# Reading a Small Fungal Protein's Surface Through an Antibody

The target is a small secreted protein from the fungal family Lasiosphaeriaceae, and the binder is an antibody Fv made of a heavy chain (HC) and a light chain (LC). Everything said here about structure and binding is computed, not measured in a laboratory. Residues are numbered sequentially along each chain as shown.

Target: MFLNPAIVAAFTLASSTFASLTTAADPDQLAKRFDGTCRIIKDSLWHYIVTIPGDGHPGCGGALLDNIRGTGYQPQNWGAGPLSNGGCETSFALPAGSADAVNRGFQAAFGGTAGC

Starting design, HC then LC: VH: DVQLQESGPSLVKPSQTLSLTCSVTGDSNGFVVWSWIRKFPGNRLEYMGYVLFGGFPYYNPSLKSRISITRDTSKNQYYLDLNSVTTEDTATYYCANTVGDYWGQGTLVTVSA VL: DIVLTQSPATLSVTPGNSVSLSCRASQSVGKHLHWYQQKSHESPRLLIKYISTLQSGIPSRFSGSGSGTDFTLSINSVETEDFGMYFCQQEKSSTETFGGGTKLEIK

The two are predicted to dock like this:
């Protein structure tokens, strides 16, 4: 089998999207990954400050917001703004115990970890 | 270009409240986390606290009973109130974004009878 | 609170020579250790984030190293514009703290 299988190569859901992305359209960037930083202030809610390198346009962090919502959480008090060095700083609140959802949303959006 | 400017009194009497404003210009998106830092005579820096976009504050525990940090997003202004000051609160006060990219020029506040 | 201890308190150096400034943390801060410079009558200026990441516009003669609790700022071939205070800072804990500073002065 030439193609890695399952990876046959369709991008499907579940365990399957692998099937594969085999196009050479962007092989050098297939593993592109941005790691961020995360600070949590634990009160009755957990208040997050998450930075995203390389996403410093106005309205930055929208991909993070969307992907956190995809985990079933609804961030409260969302704020986002560009950093001077081209990154993005975000601030929001979630229920206690939500750090994994933030990390999973970050990974889904950017391929790296927020480190929460 | 982003600029930060502290404003407020330069002289405060003991037991009064020190109130400072940080005004931010040139930032159409606004910083989302905002900090106050002070420098004492003798070059010691103290991180006083910060306020998040939604208004939730974090305060250095050494100041928690006396400090309030708030924001007015519509004016792009950030405020420090420090109650019951003593001469030990004499310092240069800075506002800065929390990641430390931008700092105000600082304002010297002297607490003296 | 995490205490950052900087040494020496004062370091006298002839321009052209190299120096190293020490910062030690009372407990591990991981990579959450940053360096600032403050010259007379100026605000603090961020030099290095995350131990070793040189910030934009900072001369390459500055570098940082270390891990965990023991960190060093190095300045190769000190220039007259480098004299002033140097502070380390940690943000591993919610209460951010600064070191006591090292004054770099002309010998």
């Amino acid at each position: 089998m030439f193609l890695n299988p399952a990876i046959v190569a369709a991008f499907t859901l579940a365990s399957s999207t692998f099937a594969s992305l085999t196009t050479a359209a962007d092989p050098d960037q297939l593993a592109k990954r941005f790691d961020g930083t995360c600070r949590i202030i634990k009160d009755s809610l957990w208040h997050y400050i998450v930075t995203i390198p390389g996403d410093g346009h106005p309205g930055c962090g929208g991909a993070l917001l969307d992907n956190i919502r995809g985990t079933g959480y609804q961030p409260q008090n969302w704020g986002a703004g560009p950093l001077s060095n081209g990154g993005c700083e975000t601030s929001f609140a979630l229920p206690a115990g939500s750090a994994d959802a933030v990390n999973r949303g970050f990974q889904a959006a950017f391929g790296g970890t927020a480190g929460c | 270009d982003v600029q930060l400017q502290e404003s407020g009194p330069s002289l405060v009497k003991p037991s009064q409240t020190l109130s400072l404003t940080c005004s931010v210009t040139g930032d159409s998106n606004g910083f989302v986390v905002w900090s106050w830092i002070r420098k004492f005579p003798g070059n010691r820096l103290e991180y006083m606290g910060y306020v998040l976009f939604g208004g939730f504050p974090y305060y250095n525990p050494s100041l928690k009973s006396r400090i309030s940090i708030t924001r007015d997003t519509s004016k792009n202004q950030y405020y420090l109130d420090l109650n019951s000051v003593t001469t030990e609160d004499t310092a240069t006060y800075y506002c800065a974004n929390t990641v430390g990219d931008y700092w105000g020029q600082g304002t010297l506040v002297t607490v003296s009878a | 609170d995490i205490v950052l201890t900087q040494s020496p308190a004062t370091l006298s150096v002839t321009p052209g020579n190299s120096v190293s400034l020490s910062c030690r943390a009372s407990q591990s801060v991981g990579k959450h250790l940053h360096w600032y410079q403050q010259k007379s009558h100026e605000s603090p200026r961020l030099l290095i984030k995350y131990i070793s990441t040189l910030q934009s516009g900072i001369p390459s003669r500055f570098s940082g190293s270390g891990s965990g609790t023991d960190f060093t700022l190095s300045i190769n071939s000190v220039e007259t514009e480098d004299f002033g205070m140097y502070f380390c800072q940690q943000e591993k804990s919610s209460t951010e703290t600064f070191g006591g500073g090292t004054k770099l002065e002309i010998k």

The starting design sits mostly on target strands. HC V32 lies over G79, A80, E89, T90 and S91, with HC V33 beside it on I49 and E89. HC Y50, L52 and Y58 share I41, HC F56 sits near D43 and H47, and HC F53 rests on W78 and G79. HC D101 makes hydrogen bonds to S84. From the light chain, Y50 touches T37, while E91 and E96 form salt bridges with R39. Each candidate below changes the parent, meaning the best design so far.

## The strand surface from G79 to S91

The first candidate combines HC V32->Y, HC Y50->D and HC Y102->F. In the parent, V32 covers the G79 to S91 surface, Y50 lies on target I41, and Y102 rests on S84. For this variant, the predicted strength of binding shrinks, and the parent stays. Y32 now reaches P82, L83 and E89, with a hydrogen bond to the backbone of P82. D50 forms a salt bridge with R39, and F102 stays on S84. The whole binder shifts, though, and D101 loses one of its hydrogen bonds at S84. Tyrosine's extra bulk may be what forces the move.

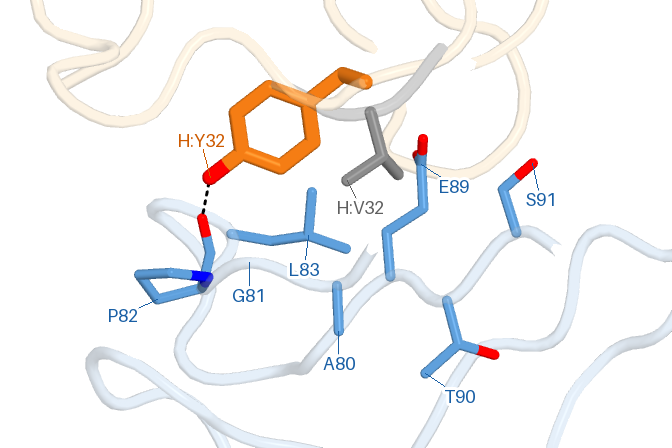
HC V32->Y, with the old side chain in gray, the new one in orange and target residues including P82, L83 and E89 in blue. The close-ups each come from a single predicted structure, whose polar contacts are dashed; the text counts only contacts that most of the models share.

Next come HC V32->S, HC Y102->L and LC Y50->N. The old residues touch the G79 to S91 surface, S84 and T37 respectively. In this variant, predicted recognition of the target is far poorer than in the parent, which is kept. The model finds no placement it trusts, so there are no new contacts to read. All three changes trim side-chain bulk from the interface, a plausible cost.

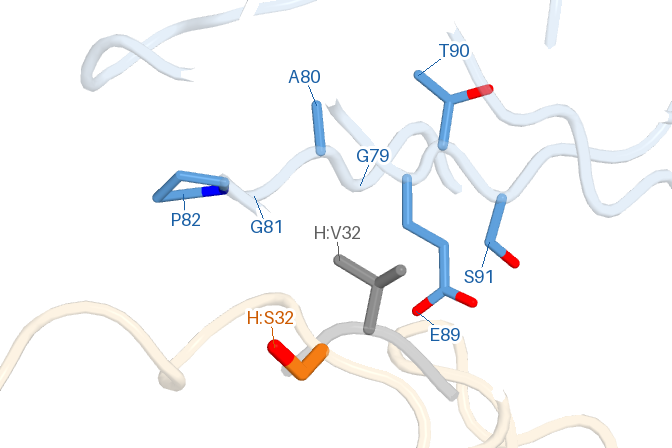
HC V32->S laid onto the parent's pose, near target G79, A80, E89, T90 and S91.

The next candidate pairs HC V32->Y with HC D101->M and LC E96->W. D101 holds S84 through hydrogen bonds, and E96 holds R39 through a salt bridge. Predicted binding to the target, given these three changes, drops sharply, and the parent remains. Again no dependable pose emerges. Methionine and tryptophan both lack the negative charge of the residues they replace, which probably weakens the hold on S84 and R39.

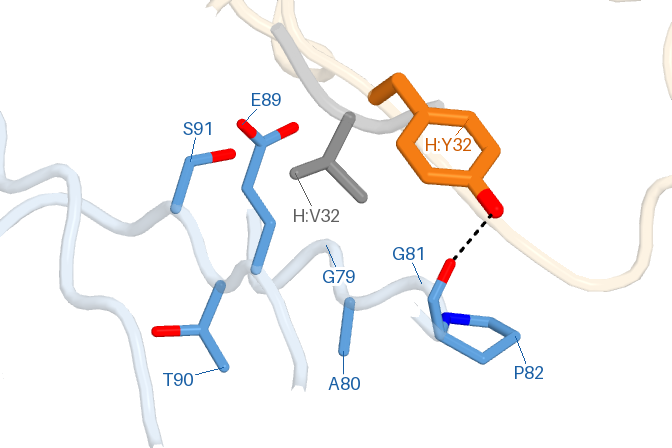
HC V32->Y near target G79, A80, P82, E89, T90 and S91.

## From W78 across to S84 and R39

HC N29->S, HC F53->Y and HC D101->E are tried together. N29 touches P58, F53 lies on W78 and G79, and D101 bonds to S84. So here's the deal with this variant: it is predicted to bind the target worse, and the parent holds. Y53 keeps both of phenylalanine's contacts. E101 keeps the S84 hydrogen bonds and also rests on L83 and S84, while the backbone of LC E91 gains a hydrogen bond to R39. On the other side, S29 only grazes A80, and HC Y58 loses I41. Those lost contacts may outweigh the gains.

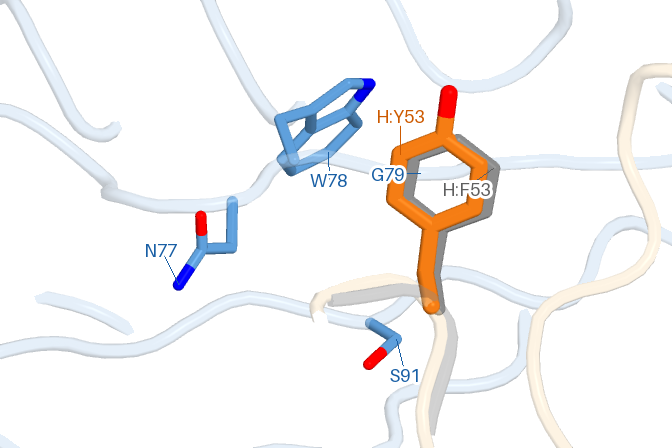
HC F53->Y beside target W78 and G79, with N77 and S91 nearby.

HC F53->R, HC Y102->L and LC E91->L follow. They replace the aromatic contact with W78 and G79, the contact with S84, and one salt bridge to R39. For this variant, the strength of binding is expected to shrink by a wide margin, so the parent stays. The modelled pose is too uncertain to interpret. Arginine gives up the aromatic ring that lay against W78, a likely part of the problem.

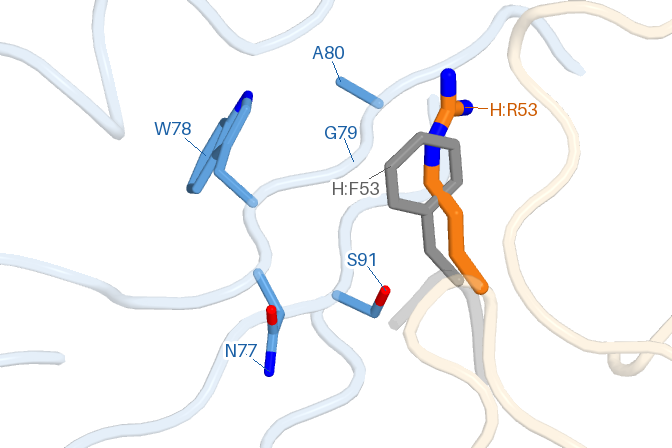
HC F53->R near target W78 and G79, with N77, A80 and S91 also drawn.

Now HC N29->K, HC V32->D and HC F53->Y replace residues that touch P58, the G79 to S91 surface, and W78 with G79. In this variant, recognition of the target is computed to be much poorer than in the parent, which carries on unchanged. No reliable arrangement appears. D32 would bring a negative charge to a surface that includes the target's E89, so repulsion is a reasonable suspicion.

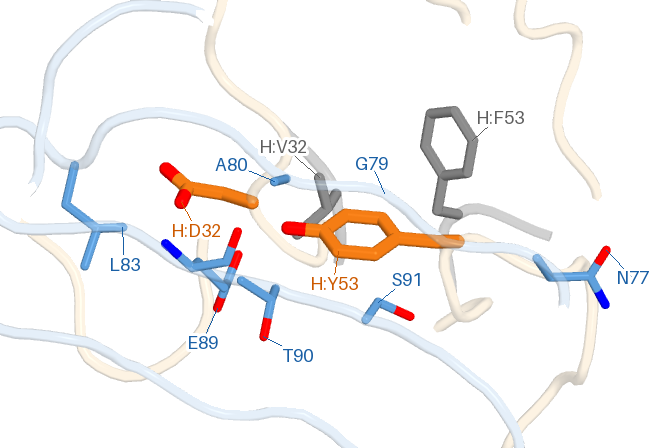
HC V32->D and HC F53->Y laid onto the parent's pose, near target G79, A80, E89, T90 and S91.

The next set is HC T98->N, HC D101->E and LC E91->L. T98 merely brushes R39 and E89, D101 bonds to S84, and E91 forms a salt bridge with R39. Predicted binding to the target, given these changes, rises, and all three are carried forward into a new parent. N98 makes a hydrogen bond to R39. E101 keeps its bonds to S84 and also lies against it, and LC Q55 gains a hydrogen bond there. L91 still touches R39 but without the salt bridge, and HC Y102 lets go of S84. The new N98 bond may help make up for the lost charge pairing, though the three changes can't be separated.

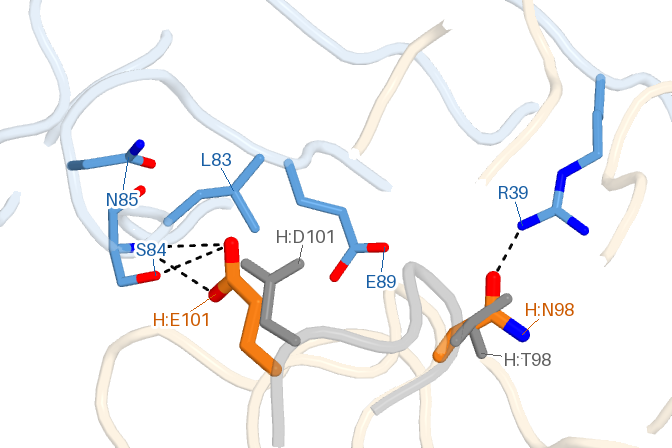
HC T98->N and HC D101->E near target R39, L83, S84, N85 and E89.

## The I41 patch and its neighbors

On the new parent, HC V32->T, HC L52->S and HC Y58->I are tested. V32 covers G79, A80, E89 and S91, L52 lies on I41, H47 and I49, and Y58 sits on I41. So here's the deal with this variant: it is predicted to bind the target far worse, and the parent stays. The model offers no trustworthy pose. Serine at 52 is small and polar, a poor replacement for leucine beside two isoleucines.

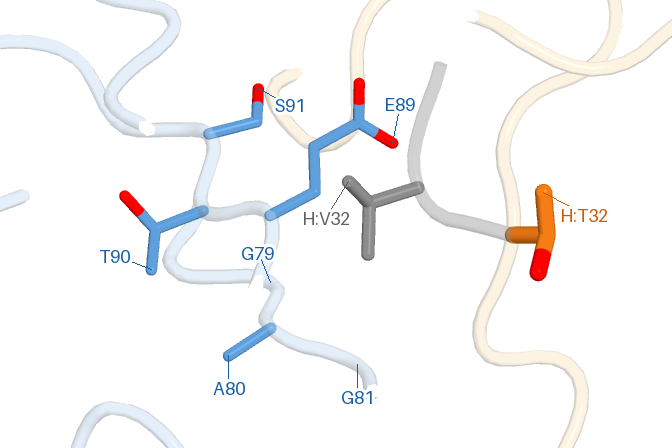
HC V32->T laid onto the parent's pose, near target G79, A80, E89, T90 and S91.

HC L52->E and HC Y58->H return to the same patch, joined by HC V99->D, whose valine touches L83. For this variant, the modelled strength of binding shrinks heavily, leaving the parent in place. The placement can't be trusted in detail. Two of the changes put an acid where a hydrophobic side chain met hydrophobic target residues, and burying that charge is probably costly.

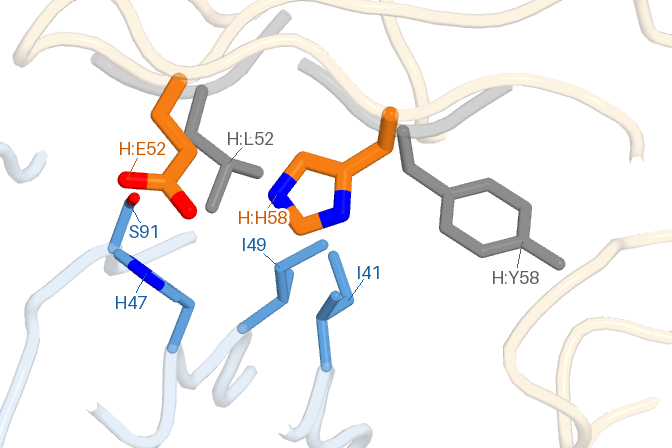
HC L52->E and HC Y58->H laid onto the parent's pose, near target I41, H47 and I49.

HC V33->E, HC E101->L and HC Y102->A come next. V33 touches I49 and E89, E101 bonds to and lies on S84, and Y102 has no steady contact in this parent. In this variant, predicted recognition of the target is far poorer than in the parent, which is retained. No clear pose results. E33 would set a negative charge near the target's E89, while L101 can't form the side-chain hydrogen bonds that glutamate does.

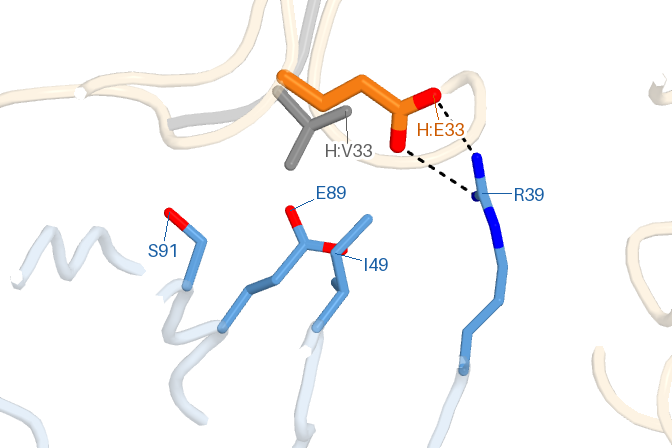
HC V33->E near target I49 and E89, with R39 and S91 also drawn.

HC V32->I, HC Y58->M and LC Y50->Q replace residues on the G79 to S91 surface, I41 and T37. Binding to the target, given these changes, is predicted to drop steeply, so the parent remains. The pose is again unresolved. Isoleucine is as hydrophobic as valine, so greasiness alone doesn't seem to secure position 32. The other two changes each remove an aromatic ring, which may matter as much.

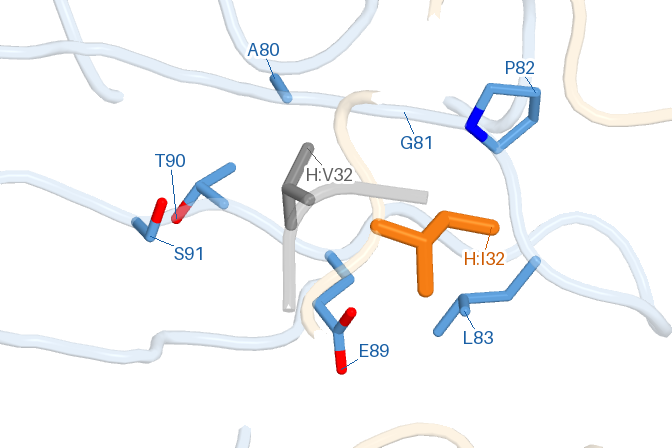
HC V32->I near target A80, P82, L83, E89, T90 and S91.

HC Y50->W, HC N98->T and HC E101->Y affect contacts with I41 and I49, with R39, and with S84. So here's the deal with this variant: the computation has it binding the target far worse, and the parent is kept. No firm contacts can be assigned. Tyrosine at 101 lacks the acid that held S84, a likely contributor.

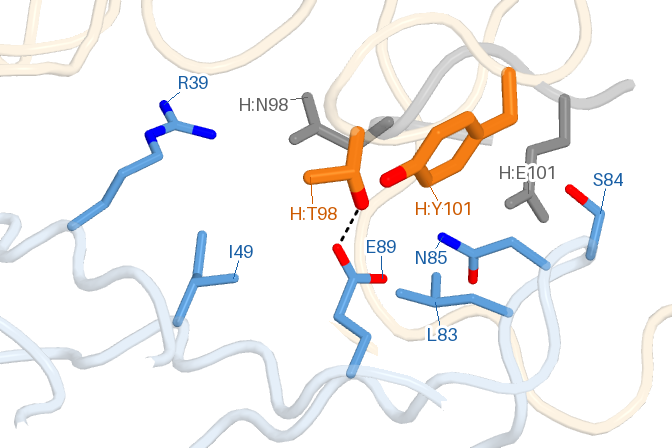
HC N98->T and HC E101->Y near target R39, L83, S84, N85 and E89.

## Loop edges, S84 and T37

HC G54->E, LC L54->D and LC S56->R sit at the rim. G54 grazes N77, LC S56 grazes N85, and LC L54 has no steady contact. For this variant, the predicted strength of binding shrinks greatly, and the parent stands. Yet E54 gains hydrogen bonds to H47 and N77, N98 gains one to E89, and HC Y102 returns to S84. Meanwhile V99 leaves L83, E101 no longer lies against S84, and LC Q55 loses its S84 bond. Neither light-chain newcomer finds a steady partner. These mixed contacts don't explain so large a fall.

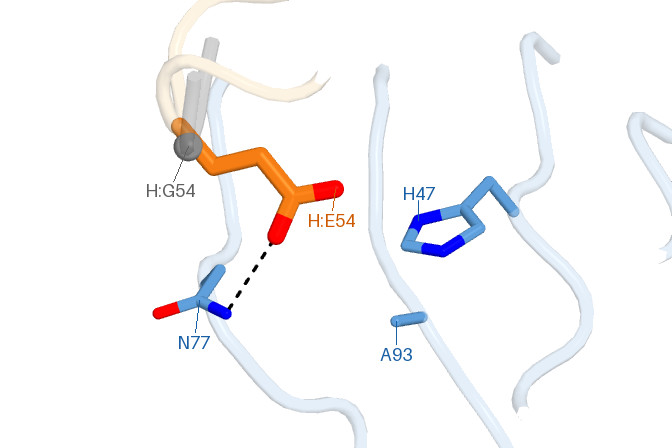
HC G54->E near target H47 and N77, with A93 also drawn.

HC N29->Y, HC G54->R and HC N98->A follow. N29 brushes A80, G81 and P82, G54 brushes N77, and N98 bonds to R39. In this variant, recognition of the target is predicted to be far poorer than in the parent, which continues. The model can't settle on a pose. Alanine at 98 has no side-chain group for hydrogen bonding to R39, a probable loss.

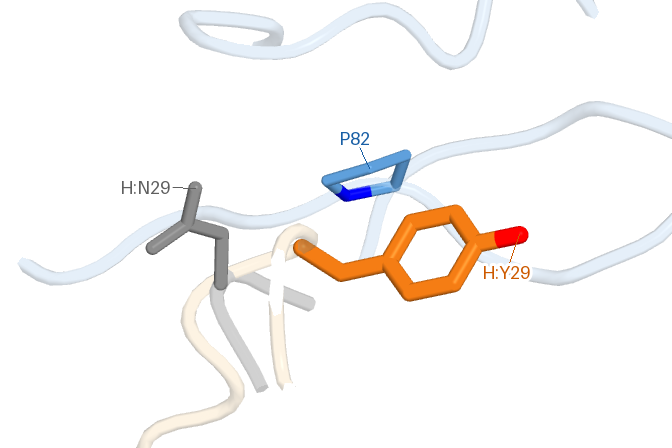
HC N29->Y laid onto the parent's pose, near target P82.

HC G30->T, HC Y58->F and HC E101->D are milder in character. G30 grazes G81 and P82, Y58 rests on I41, and E101 holds S84. Predicted binding to the target, given these changes, stays about level, and the parent is kept. F58 remains on I41, D101 keeps every S84 contact, and T30 still brushes G81. HC Y102 regains S84 and LC K31 bonds to the backbone of G36, while LC Q55 loses S84. Keeping a ring at 58 and an acid at 101 likely preserves the essentials.

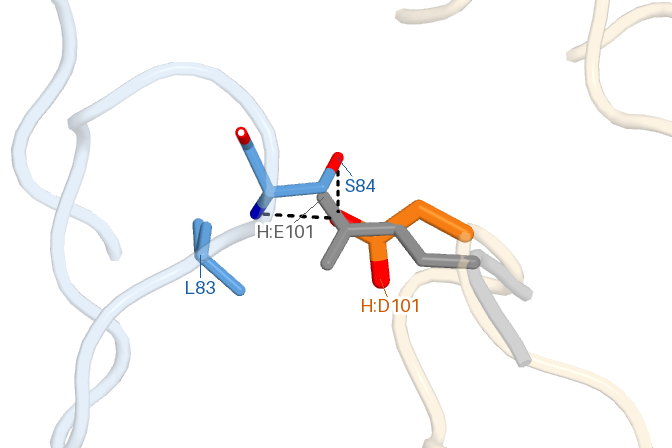
HC E101->D near target L83 and S84.

HC Y58->S, HC E101->S and LC L91->I touch the contacts with I41, S84 and R39. So here's the deal with this variant: it is predicted to bind the target far worse, and the parent stays. S58 and S101 only skim I41 and S84. I91 keeps its touch on R39 and adds a backbone hydrogen bond to it, but L52 loses I41 and V99 loses L83. The short serines probably leave too little contact behind.

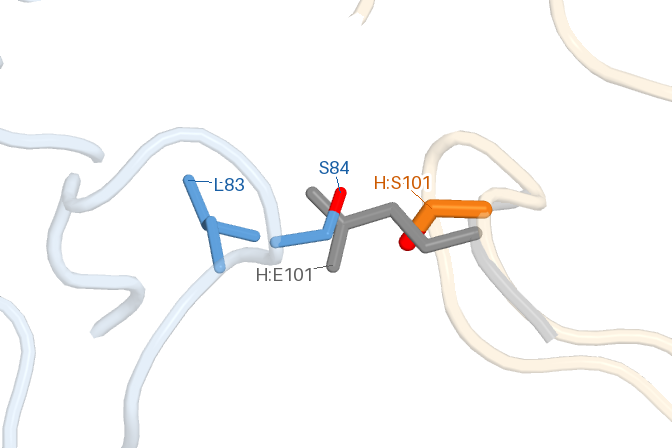
HC E101->S near target L83 and S84.

HC F53->Y, HC P57->A and LC H32->N complete the series. F53 lies on W78 and G79, P57 has no steady contact, and LC H32 touches T37. For this variant, the predicted strength of binding grows, and all three changes are carried forward. Y53 keeps its partner residues, A57 still touches nothing steadily, and LC N32 adds a hydrogen bond to its contact with T37. Elsewhere, HC Y50 bonds to R39, N98 to E89, and F56 reaches I41, though L52 gives I41 up. The added polar contacts may account for the gain, but no single change can claim it.

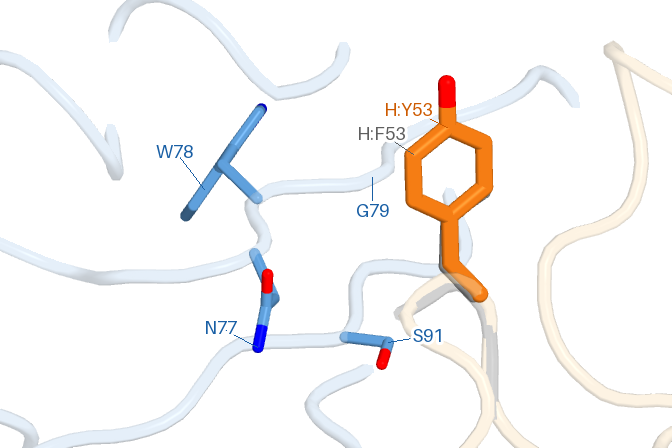
HC F53->Y beside target W78 and G79, with N77 and S91 nearby.

## The final design

That last candidate is the overall best, predicted to bind better than the starting design. It carries HC F53->Y, P57->A, T98->N and D101->E, with LC H32->N and E91->L. The model is only moderately sure of its pose.

Final design, HC then LC: VH: DVQLQESGPSLVKPSQTLSLTCSVTGDSNGFVVWSWIRKFPGNRLEYMGYVLYGGFAYYNPSLKSRISITRDTSKNQYYLDLNSVTTEDTATYYCANNVGEYWGQGTLVTVSA VL: DIVLTQSPATLSVTPGNSVSLSCRASQSVGKNLHWYQQKSHESPRLLIKYISTLQSGIPSRFSGSGSGTDFTLSINSVETEDFGMYFCQQLKSSTETFGGGTKLEIK

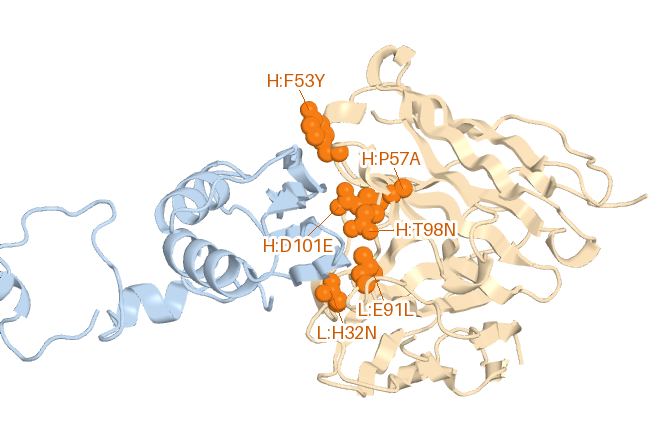
The whole final complex, with the target in pale blue, the binder in pale orange and the side chains that differ from the start as orange spheres.

## What this target wants from a binder

The predictions favor an acid at HC 101 to hold S84. Aspartate and glutamate both keep those hydrogen bonds, while every candidate with methionine, leucine, tyrosine or serine there falls far behind, always alongside other changes. At HC 98, asparagine can bond to R39 and E89. Candidates that replace it with threonine or alanine do badly, again in company.

The I41 and I49 patch appears to want hydrophobic bulk: leucine at HC 52, and tyrosine or phenylalanine at HC 58. Serine or glutamate at 52 looks unwise, as do isoleucine, histidine, methionine or serine at 58. HC V32 is best left alone, since larger, smaller, polar and charged substitutes all appear in weaker candidates. Acids at HC 32 and 33 carry the added risk of facing the target's E89.

Near W78, HC 53 favors an aromatic residue. Tyrosine keeps phenylalanine's contacts, though its candidates both rise and fall, so its own effect is unsettled. On the light chain, E96 is worth keeping for its salt bridge with R39, asparagine at 32 suits T37, and leucine at 91 is tolerated in the best design. At the rim, the two candidates with a charged residue at HC 54 both fare badly, even when glutamate gains hydrogen bonds. A new contact, then, is no guarantee of better predicted binding.